Engineer: The target is a peptidase C39-like domain-containing protein from Shewanella: MRIVNVLPQLQLSEEGVFVGNENNLISLRQGDVDGACGPYSLLMALITQNVLSREEVTDLSEQDGRTRLGKFWNNLYAFDTMVRDGTFDHDLSWLSETFKNHPNGKVFAKDLESSNTRGKVTEIAEAIDNGDPVIVGLDWQGGGAHWAVAVGYEAFDEQVTKIMLLDPGFSAPNISYWNAVLSVAKDDGELQEAGRLSCLHWAQGRSASTKCKLSECLQITVN

The starting design is a 65-residue minibinder: SRIEYEGNEKVEFLDERKDSVFVRVTVTQDDGEIYSMSGRIALKGEDKNIAGIRQLIDQLAELNK

Folding the sequences together gives this model.
């Protein structure tokens, strides 16, 4: 038996997946620069946790260096490497501190405990069951890194086989909870390949997967 | 518009509200493999929510190709 679970706060509208009010769509699309996927993944996770609204994230007319979001954008521009060279997990943790005392909820960004793929996948599924999105790092075959938000998983007889993603590098899902899928294990619990490139990334609407490694993962909890 | 469910498809309404439904969909394939997913659909209308359930079933089919 295969069971698919998504974050319990997710709802589908005609415009896409949202939390709370139907105008509060979670999906953000980064530009063509892969380095921006980390910051956009963090913002999507914070919308998912109802810390930020989509309106305030996308309203450029009210950006102000005195607000938390304005400081977030100023810090992002100060870290040119985040846009051009990719984002490291400690940079995302540091950026998340901008929101740690937000009026809508105290934000905690926690690195996953496990150092291997099987353990990370287990912790991601547990986080999703607890209502926490996980920002996941992906190291591509041939080089380069990417970030996306884990919002669900598939399990075959309690073995997690897939992670469902909101990936800022691809189009927002129309009427869907996710726009990409990460195949992380076979039904018997064996990884796709032994060692470094154990996962397959499938973007919605694409005919081919991309081999990758599940790297740094950051669980976003709000109290 | 009315949606037709196939004989191998099961829909359970777990929570019904004015503007949304929370459903569990279960699909049994010819080989006996069972696929299940739950989700809240908030398309604001009974006919629209039924169409949303069809889309949830179709998403399950795409995962296992």
């Amino acid at each position: 038996m295969r069971i698919v679970n998504v974050l319990p706060q997710l709802q589908l509208s005609e415009e896409g997946v949202f939390v709370g009010n139907e105008n509060n769509l979670i999906s953000l699309r980064q530009g063509d620069v892969d380095g921006a996927c980390g910051p956009y993944s963090l913002l999507m996770a914070l919308i998912t946790q109802n810390v930020l609204s989509r309106e305030e994230v996308t309203d450029l007319s009210e950006q102000d260096g005195r607000t938390r979001l304005g400081k977030f954008w100023n810090n992002l521009y100060a870290f040119d490497t985040m846009v051009r060279d990719g984002t490291f997990d400690h940079d995302l943790s540091w950026l998340s501190e901008t929101f740690k005392n937000h009026p809508n909820g105290k934000v905690f960004a926690k690195d996953l405990e496990s150092s291997n793929t099987r353990g990370k996948v287990t912790e991601i599924a547990e986080a999703i069951d607890n209502g926490d999105p996980v920002i996941v790092g992906l190291d591509w075959q041939g080089g380069g890194a990417h970030w996306a938000v884990a919002v669900g998983y598939e399990a075959f007889d309690e073995q997690v086989t897939k992670i469902m993603l909101l990936d800022p590098g691809f189009s927002a899902p129309n009427i869907s909870y996710w726009n990409a899928v990460l195949s992380v294990a076979k039904d018997d619990g064996e990884l796709q390949e032994a060692g470094r490139l154990s996962c397959l990334h499938w973007a919605q609407g694409r005919s081919a997967s991309t081999k990758c490694k599940l790297s740094e993962c950051l669980q976003i909890t709000v109290n | 518009s009315r949606i037709e469910y196939e004989g191998n498809e099961k829909v359970e309404f777990l929570d019904e509200r004015k503007d949304s439904v929370f459903v569990r969909v279960t699909v049994t394939q010819d080989d006996g493999e069972i696929y299940s997913m739950s989700g809240r659909i908030a398309l604001k209308g009974e006919d629209k929510n039924i169409a949303g359930i069809r889309q949830l079933i179709d998403q399950l089919a795409e995962l296992n190709k």

Where do they meet?

Analyst: The binder's fourth strand pairs with the target's backbone at Arg2, Val4 and Leu12, while its helix lies against the target's Ile175 to Trp178 loop. All structures and effects here are model predictions, plausible but untested by experiment. Each step is compared with the reference, the best design so far.

Engineer: What about swapping the binder's Gln55 to Met? This helix residue packs against the target's Ile175 and hydrogen-bonds to its backbone.

Analyst: That is predicted to be neutral, so the reference stays. Met keeps the packing without the hydrogen bond, suggesting that bond is dispensable.

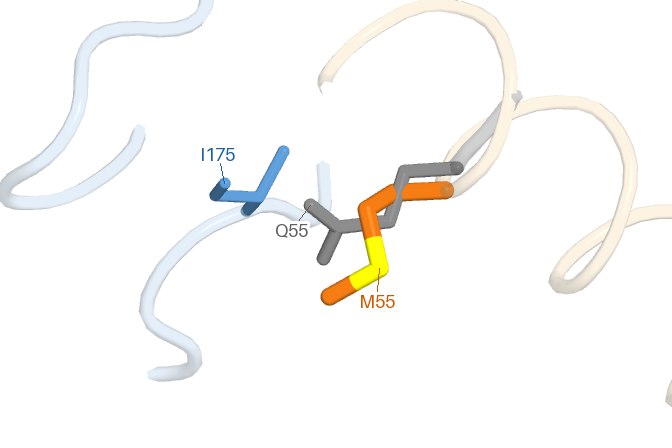
Gln55 to Met beside Ile175, with the old side chain gray, the new one orange and target residues blue. The close-ups each come from a single predicted structure, whose polar contacts are dashed; the text goes by what most predictions agree on, which may be fewer bonds.

Engineer: And Gln59 to Leu? It also bonds to the target's Ile175 backbone, and rests on Ser176 and Trp178.

Analyst: This is a better predicted binder and becomes the reference. Leu gives up the bond but keeps both packing partners, and its nonpolar side chain probably suits the tryptophan ring.

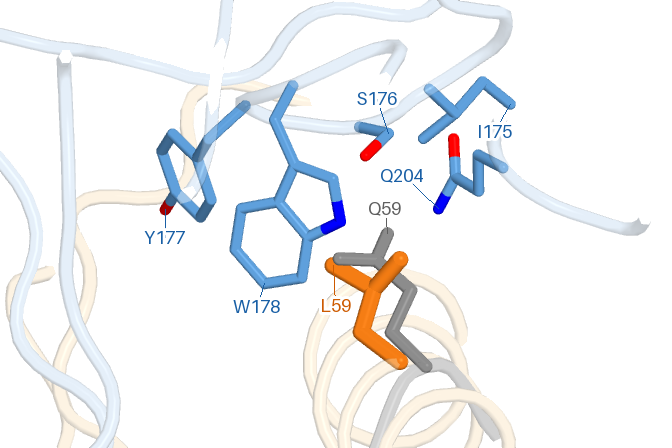
Gln59 to Leu among target residues Ile175, Ser176 and Trp178.

Engineer: Take Met37 to His with Arg40 to Tyr, both in the strand. Met37 touches the target's Val4, Tyr177 and Trp178. Arg40 packs on Gln11, pairs backbones with Leu12 and hydrogen-bonds to Tyr177 through its backbone.

Analyst: The pair is predicted to be strongly deleterious, with no reliable placement of the binder. His may be too polar for that patch, or Tyr too rigid to replace Arg.

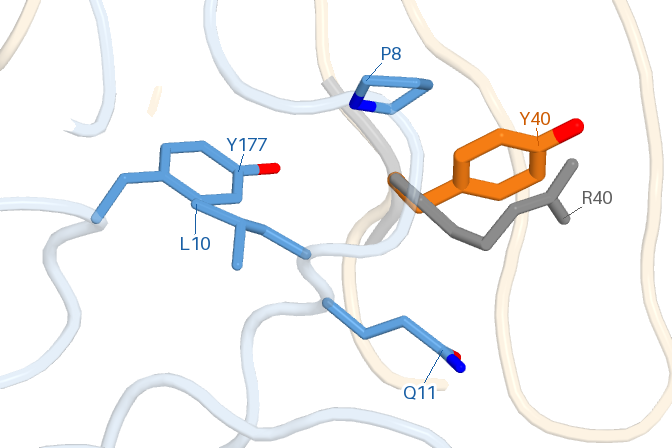
Arg40 to Tyr, overlaid on the reference pose near the target's Gln11 and Tyr177.

Engineer: What about Arg40 to Ile alone, at those same contacts?

Analyst: It is a far poorer predicted binder, again without a convincing pose. Backbone bonds need no particular side chain, so Arg's reach or charge presumably matters.

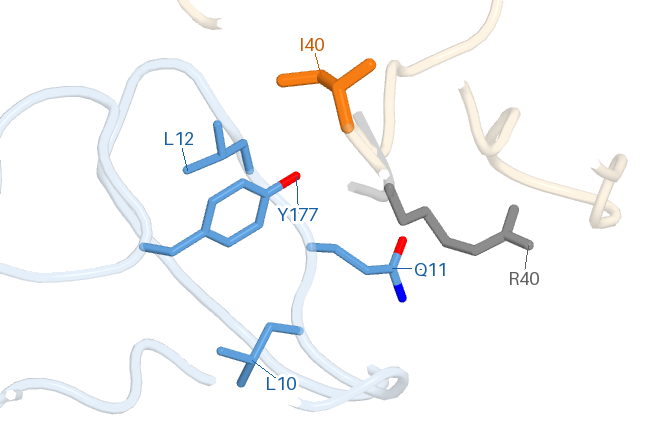
Arg40 to Ile, overlaid on the reference pose beside the target's Gln11, Leu12 and Tyr177.

Engineer: How does Gln55 to Val fare, against the target's Ile175?

Analyst: The predicted effect is severely deleterious, and the docking becomes uncertain. Since Met is tolerated, Val may be too short, or its branching near the backbone may unsettle the helix.

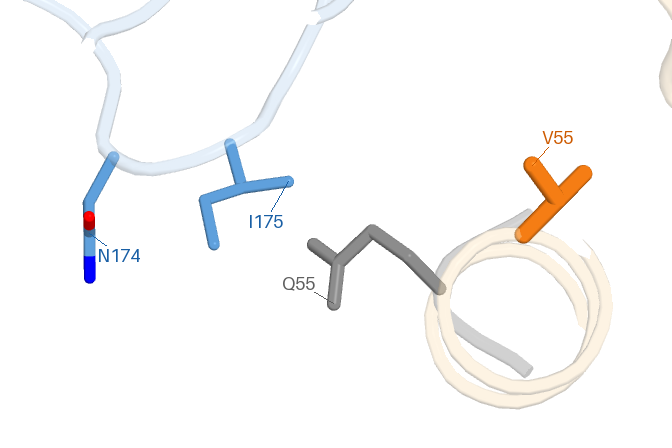
Gln55 to Val, overlaid on the reference pose near the target's Asn174 and Ile175.

Engineer: Consider Gly39 to Lys with Lys44 to Arg. The strand's Gly39 grazes the target's Tyr177, and Lys44, in a loop, forms a salt bridge with its Glu22.

Analyst: They give a much poorer predicted binder with no dependable pose. Arg preserves the charge, so crowding at position 39 is plausible, but the swaps aren't separated.

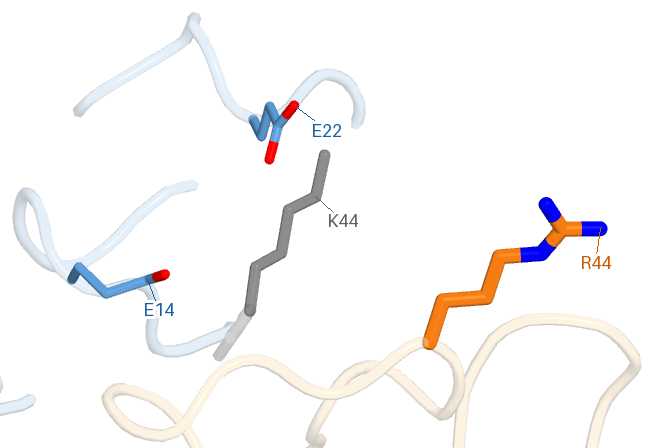
Lys44 to Arg, overlaid on the reference pose near the target's Glu14 and Glu22.

Engineer: And Arg40 to Leu with Gln55 to Asn, where the old residues meet the target's Gln11 and Ile175 respectively?

Analyst: This is predicted to be highly deleterious, leaving the complex undefined. Both side chains get shorter, and either could be responsible.

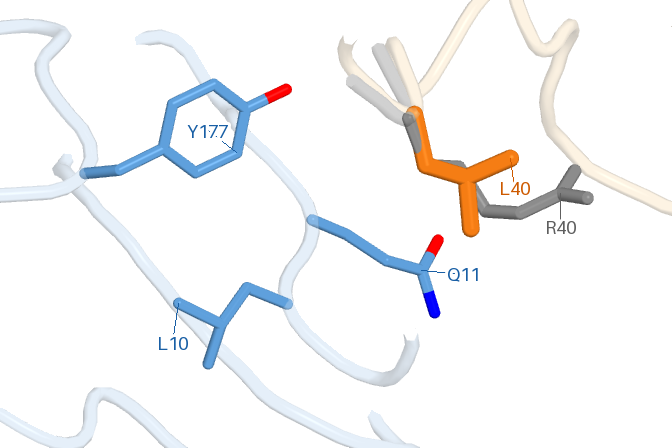
Arg40 to Leu, overlaid on the reference pose by the target's Leu10, Gln11 and Tyr177.

Engineer: What about Ile34 to Val with Ala42 to Pro, both in the strand? Ile34 touches the target's Met1 and pairs backbones with Arg2. Ala42 touches Phe18 and pairs with Leu12.

Analyst: The result is a far poorer predicted binder. Val keeps the pairing but loses Met1. Pro keeps Phe18 but loses the Leu12 bond, and the binder's Leu43 leaves the target's Ser13 and Glu14. Proline has no amide hydrogen to donate, making it the likelier cause.

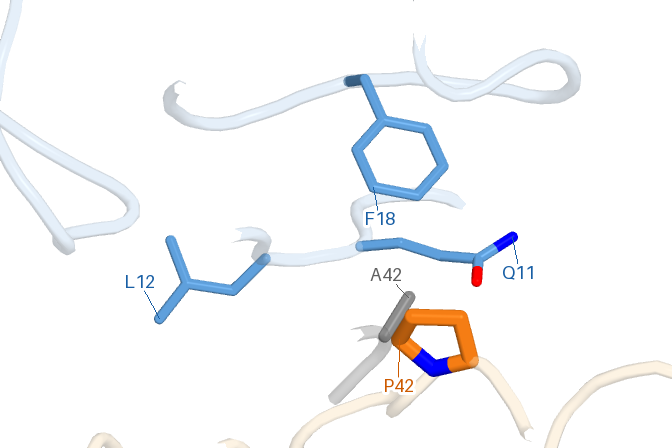
Ala42 to Pro beside the target's Gln11, Leu12 and Phe18.

Engineer: In the helix, take Leu59 to Met with Leu60 to Gly. Leu59 lies on the target's Ser176 and Trp178, and Leu60 on Val4.

Analyst: That is predicted to be deleterious. Met adds Tyr177, and the binder's Asn64 reaches the target's Arg2, Glu154 and Lys162, but Gly holds no lasting contact. Lost packing and a floppier helix may outweigh the gains.

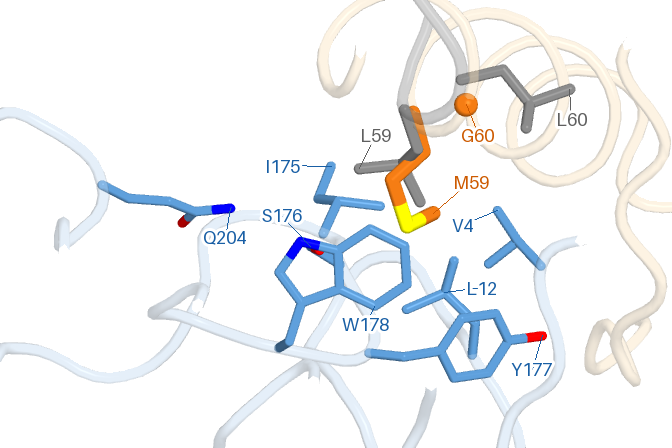
Leu59 to Met and Leu60 to Gly, with the target's Val4, Ser176, Tyr177 and Trp178.

Engineer: And Lys44 to Ala with Leu59 to Ile? Lys44 bridges to the target's Glu22, while Leu59 has those same two partners.

Analyst: This makes a poorer predicted binder. Ile keeps both partners, but the salt bridge disappears and the binder's Leu43 comes off the target. Either a looser loop or Ile's weaker helix preference could explain it.

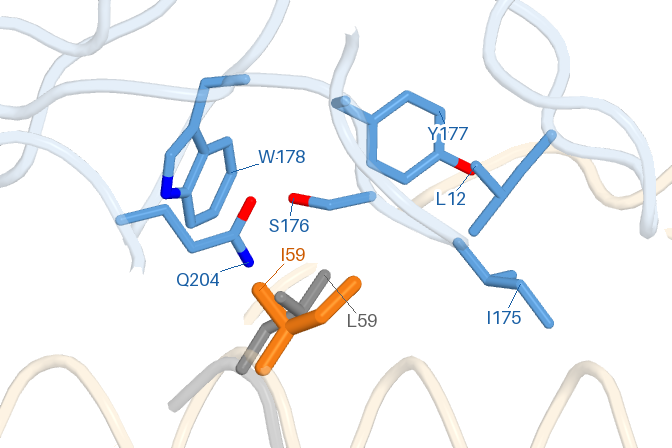
Leu59 to Ile near the target's Ser176 and Trp178.

Engineer: What does Ile41 to Gln do? This strand residue only brushes the target's Leu12 and Tyr177.

Analyst: It is predicted to be beneficial, giving a new reference. Gln's own contacts are just as faint and don't explain the gain. The interface may resettle: the binder's Ala42 gains the target's Ser13, and Leu56 gains Ser176 and Trp178, while Leu43 and Leu59 lose contacts.

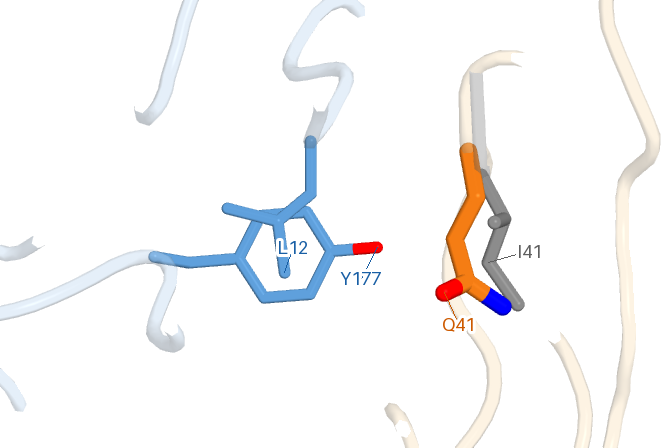
Ile41 to Gln between the target's Leu12 and Tyr177.

Engineer: Consider Glu33 to Arg with Arg40 to Tyr. The strand's Glu33 forms a salt bridge with the target's Arg2, and Arg40 still meets Gln11, Leu12 and Tyr177.

Analyst: Together they are predicted to be strongly deleterious, with no trustworthy pose. Charge repulsion from Arg2 and the loss of Arg40 could both contribute.

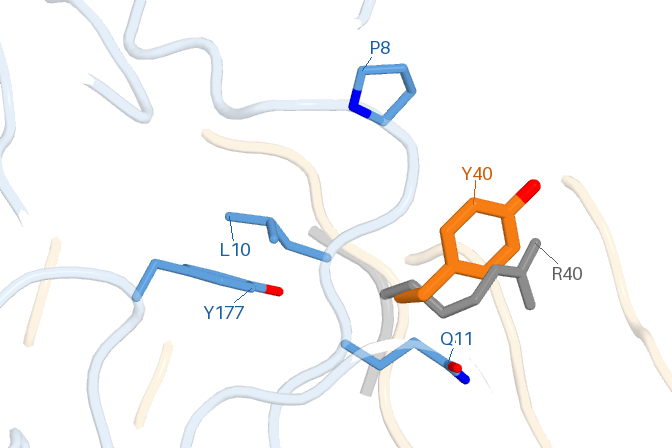
Arg40 to Tyr near the target's Leu10, Gln11 and Tyr177.

Engineer: What about returning Leu59 to Gln? Leu now just skims the target's Ile175.

Analyst: The prediction is neutral, and the reference stands. Gln only grazes the target's Gln204. Leu's earlier advantage seems to have gone with its packing.

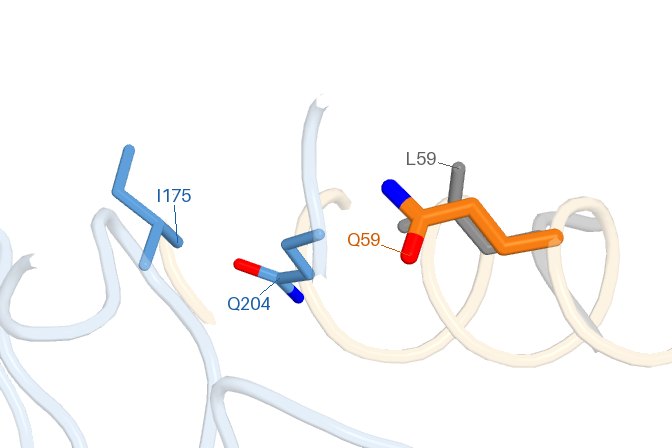
Leu59 to Gln near the target's Ile175 and Gln204.

Engineer: Now combine Leu59 to Gln with Met37 to Leu. Met37 still sits on the target's Val4, Tyr177 and Trp178.

Analyst: This is a better predicted binder, and both swaps enter the reference. Leu37 keeps all three partners, while Gln59 hydrogen-bonds to the target's Trp178 and Gln204 and packs on Trp202. Since Gln59 alone is neutral, Leu37 appears to make the difference, perhaps by seating the helix so that those bonds can form.

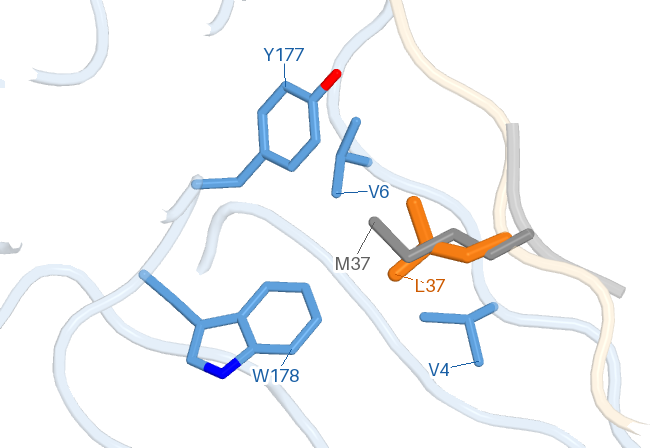
Met37 to Leu among the target's Val4, Val6, Tyr177 and Trp178.

Engineer: How about Gly45 to Arg with Leu56 to Trp? The loop's Gly45 is barely in reach of the target's Glu14, and the helix's Leu56 packs on Ser176 and Trp178.

Analyst: These are predicted to be severely deleterious. Arg finds no stable partner, and Trp lies on the target's Leu12, Ile175 and Tyr177. The binder shifts, its Glu33 leaving the target's Met1 and Arg2 and nearing the like-charged Asp187. Trp's bulk may be responsible, though it isn't tested alone.

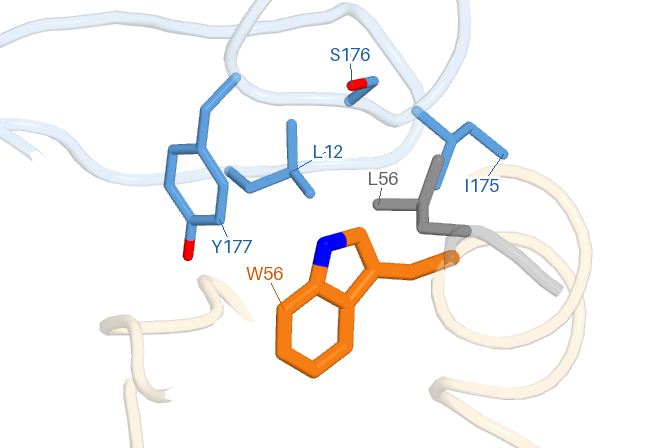
Leu56 to Trp near the target's Leu12, Ile175 and Tyr177, with the old binder overlaid on the new pose.

Engineer: And Leu37 to Ile, on the target's Val4, Tyr177 and Trp178?

Analyst: It comes out neutral in the predictions, so Leu stays. Ile keeps only Val4, which the binder's Leu60 loses. Ile's preference for strands may offset the lost packing.

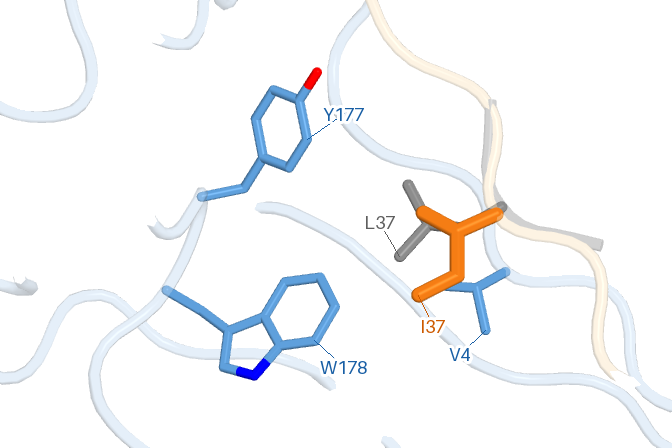
Leu37 to Ile beside the target's Val4, Tyr177 and Trp178.

Engineer: Take Glu33 to Arg with Ser38 to Ala. Glu33 now bonds to the target's Met1 backbone and packs on Arg2 and Phe156. Ser38, in the same strand, pairs backbones with Val4.

Analyst: The variant is a poorer predicted binder. Ala keeps the pairing, but Arg makes no persistent contact, and the binder's Tyr35 loses its bond to the target's Arg2. Repulsion between the arginines is plausible.

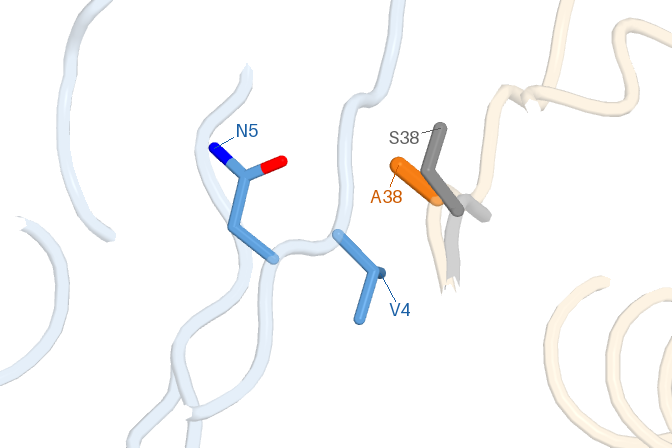
Ser38 to Ala alongside the target's Val4 and Asn5.

Engineer: What about Glu33 to Arg alone, at those same contacts?

Analyst: It is predicted to be strongly deleterious. Arg again finds no partner and the Tyr35 bond goes, consistent with repulsion. Ala38 apparently softens the loss, though the contacts don't establish why.

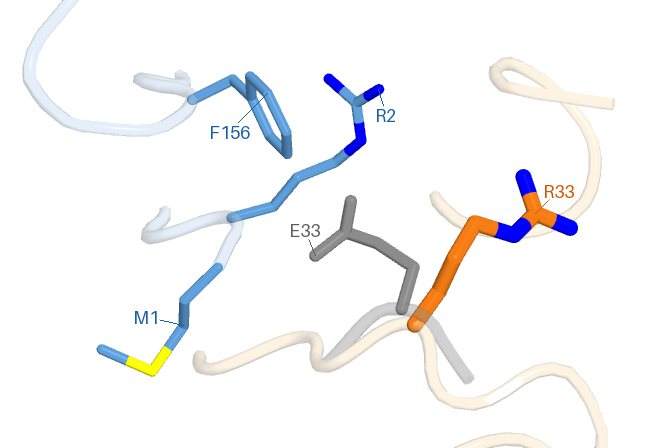
Glu33 to Arg beside the target's Met1, Arg2 and Phe156.

Engineer: Which design is best overall?

Analyst: The one carrying Met37 to Leu and Ile41 to Gln, with Gln59 restored. It is a far better predicted binder than the start, with a confidently modelled interface: SRIEYEGNEKVEFLDERKDSVFVRVTVTQDDGEIYSLSGRQALKGEDKNIAGIRQLIDQLAELNK

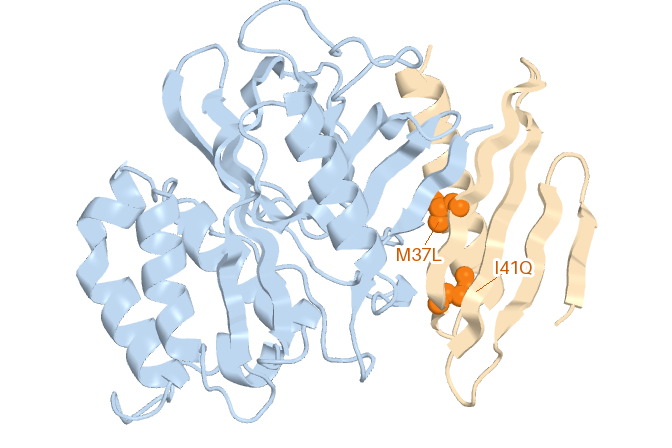
The final complex, with the target pale blue, the binder pale orange and the changed side chains as orange spheres.

Engineer: So what does this target want?

Analyst: The predictions favor a strand whose positions 34, 36, 38, 40 and 42 pair with the target's backbone at Arg2, Val4 and Leu12. They favor Glu33 beside the target's Arg2, Leu or Ile at 37 over its Val4, and Gln at 41. Every variant lacking Arg40 fares far worse.

On the helix, the binder's Leu56, Leu60 and Leu63 cover the target surface around Trp178 and Val181, and position 55 suits a long side chain such as Gln or Met. Polar residues secure the edges: Gln59 bonds to the target's Trp178 and Gln204, Lys48 to Glu14, and Asn64 to Glu154 and Lys162.

The predictions argue against Arg at 33, Ile at 40 and Val at 55. Pro at 42, Trp at 56, Gly at 60 and Lys at 39 also look risky, though each appears only alongside another swap.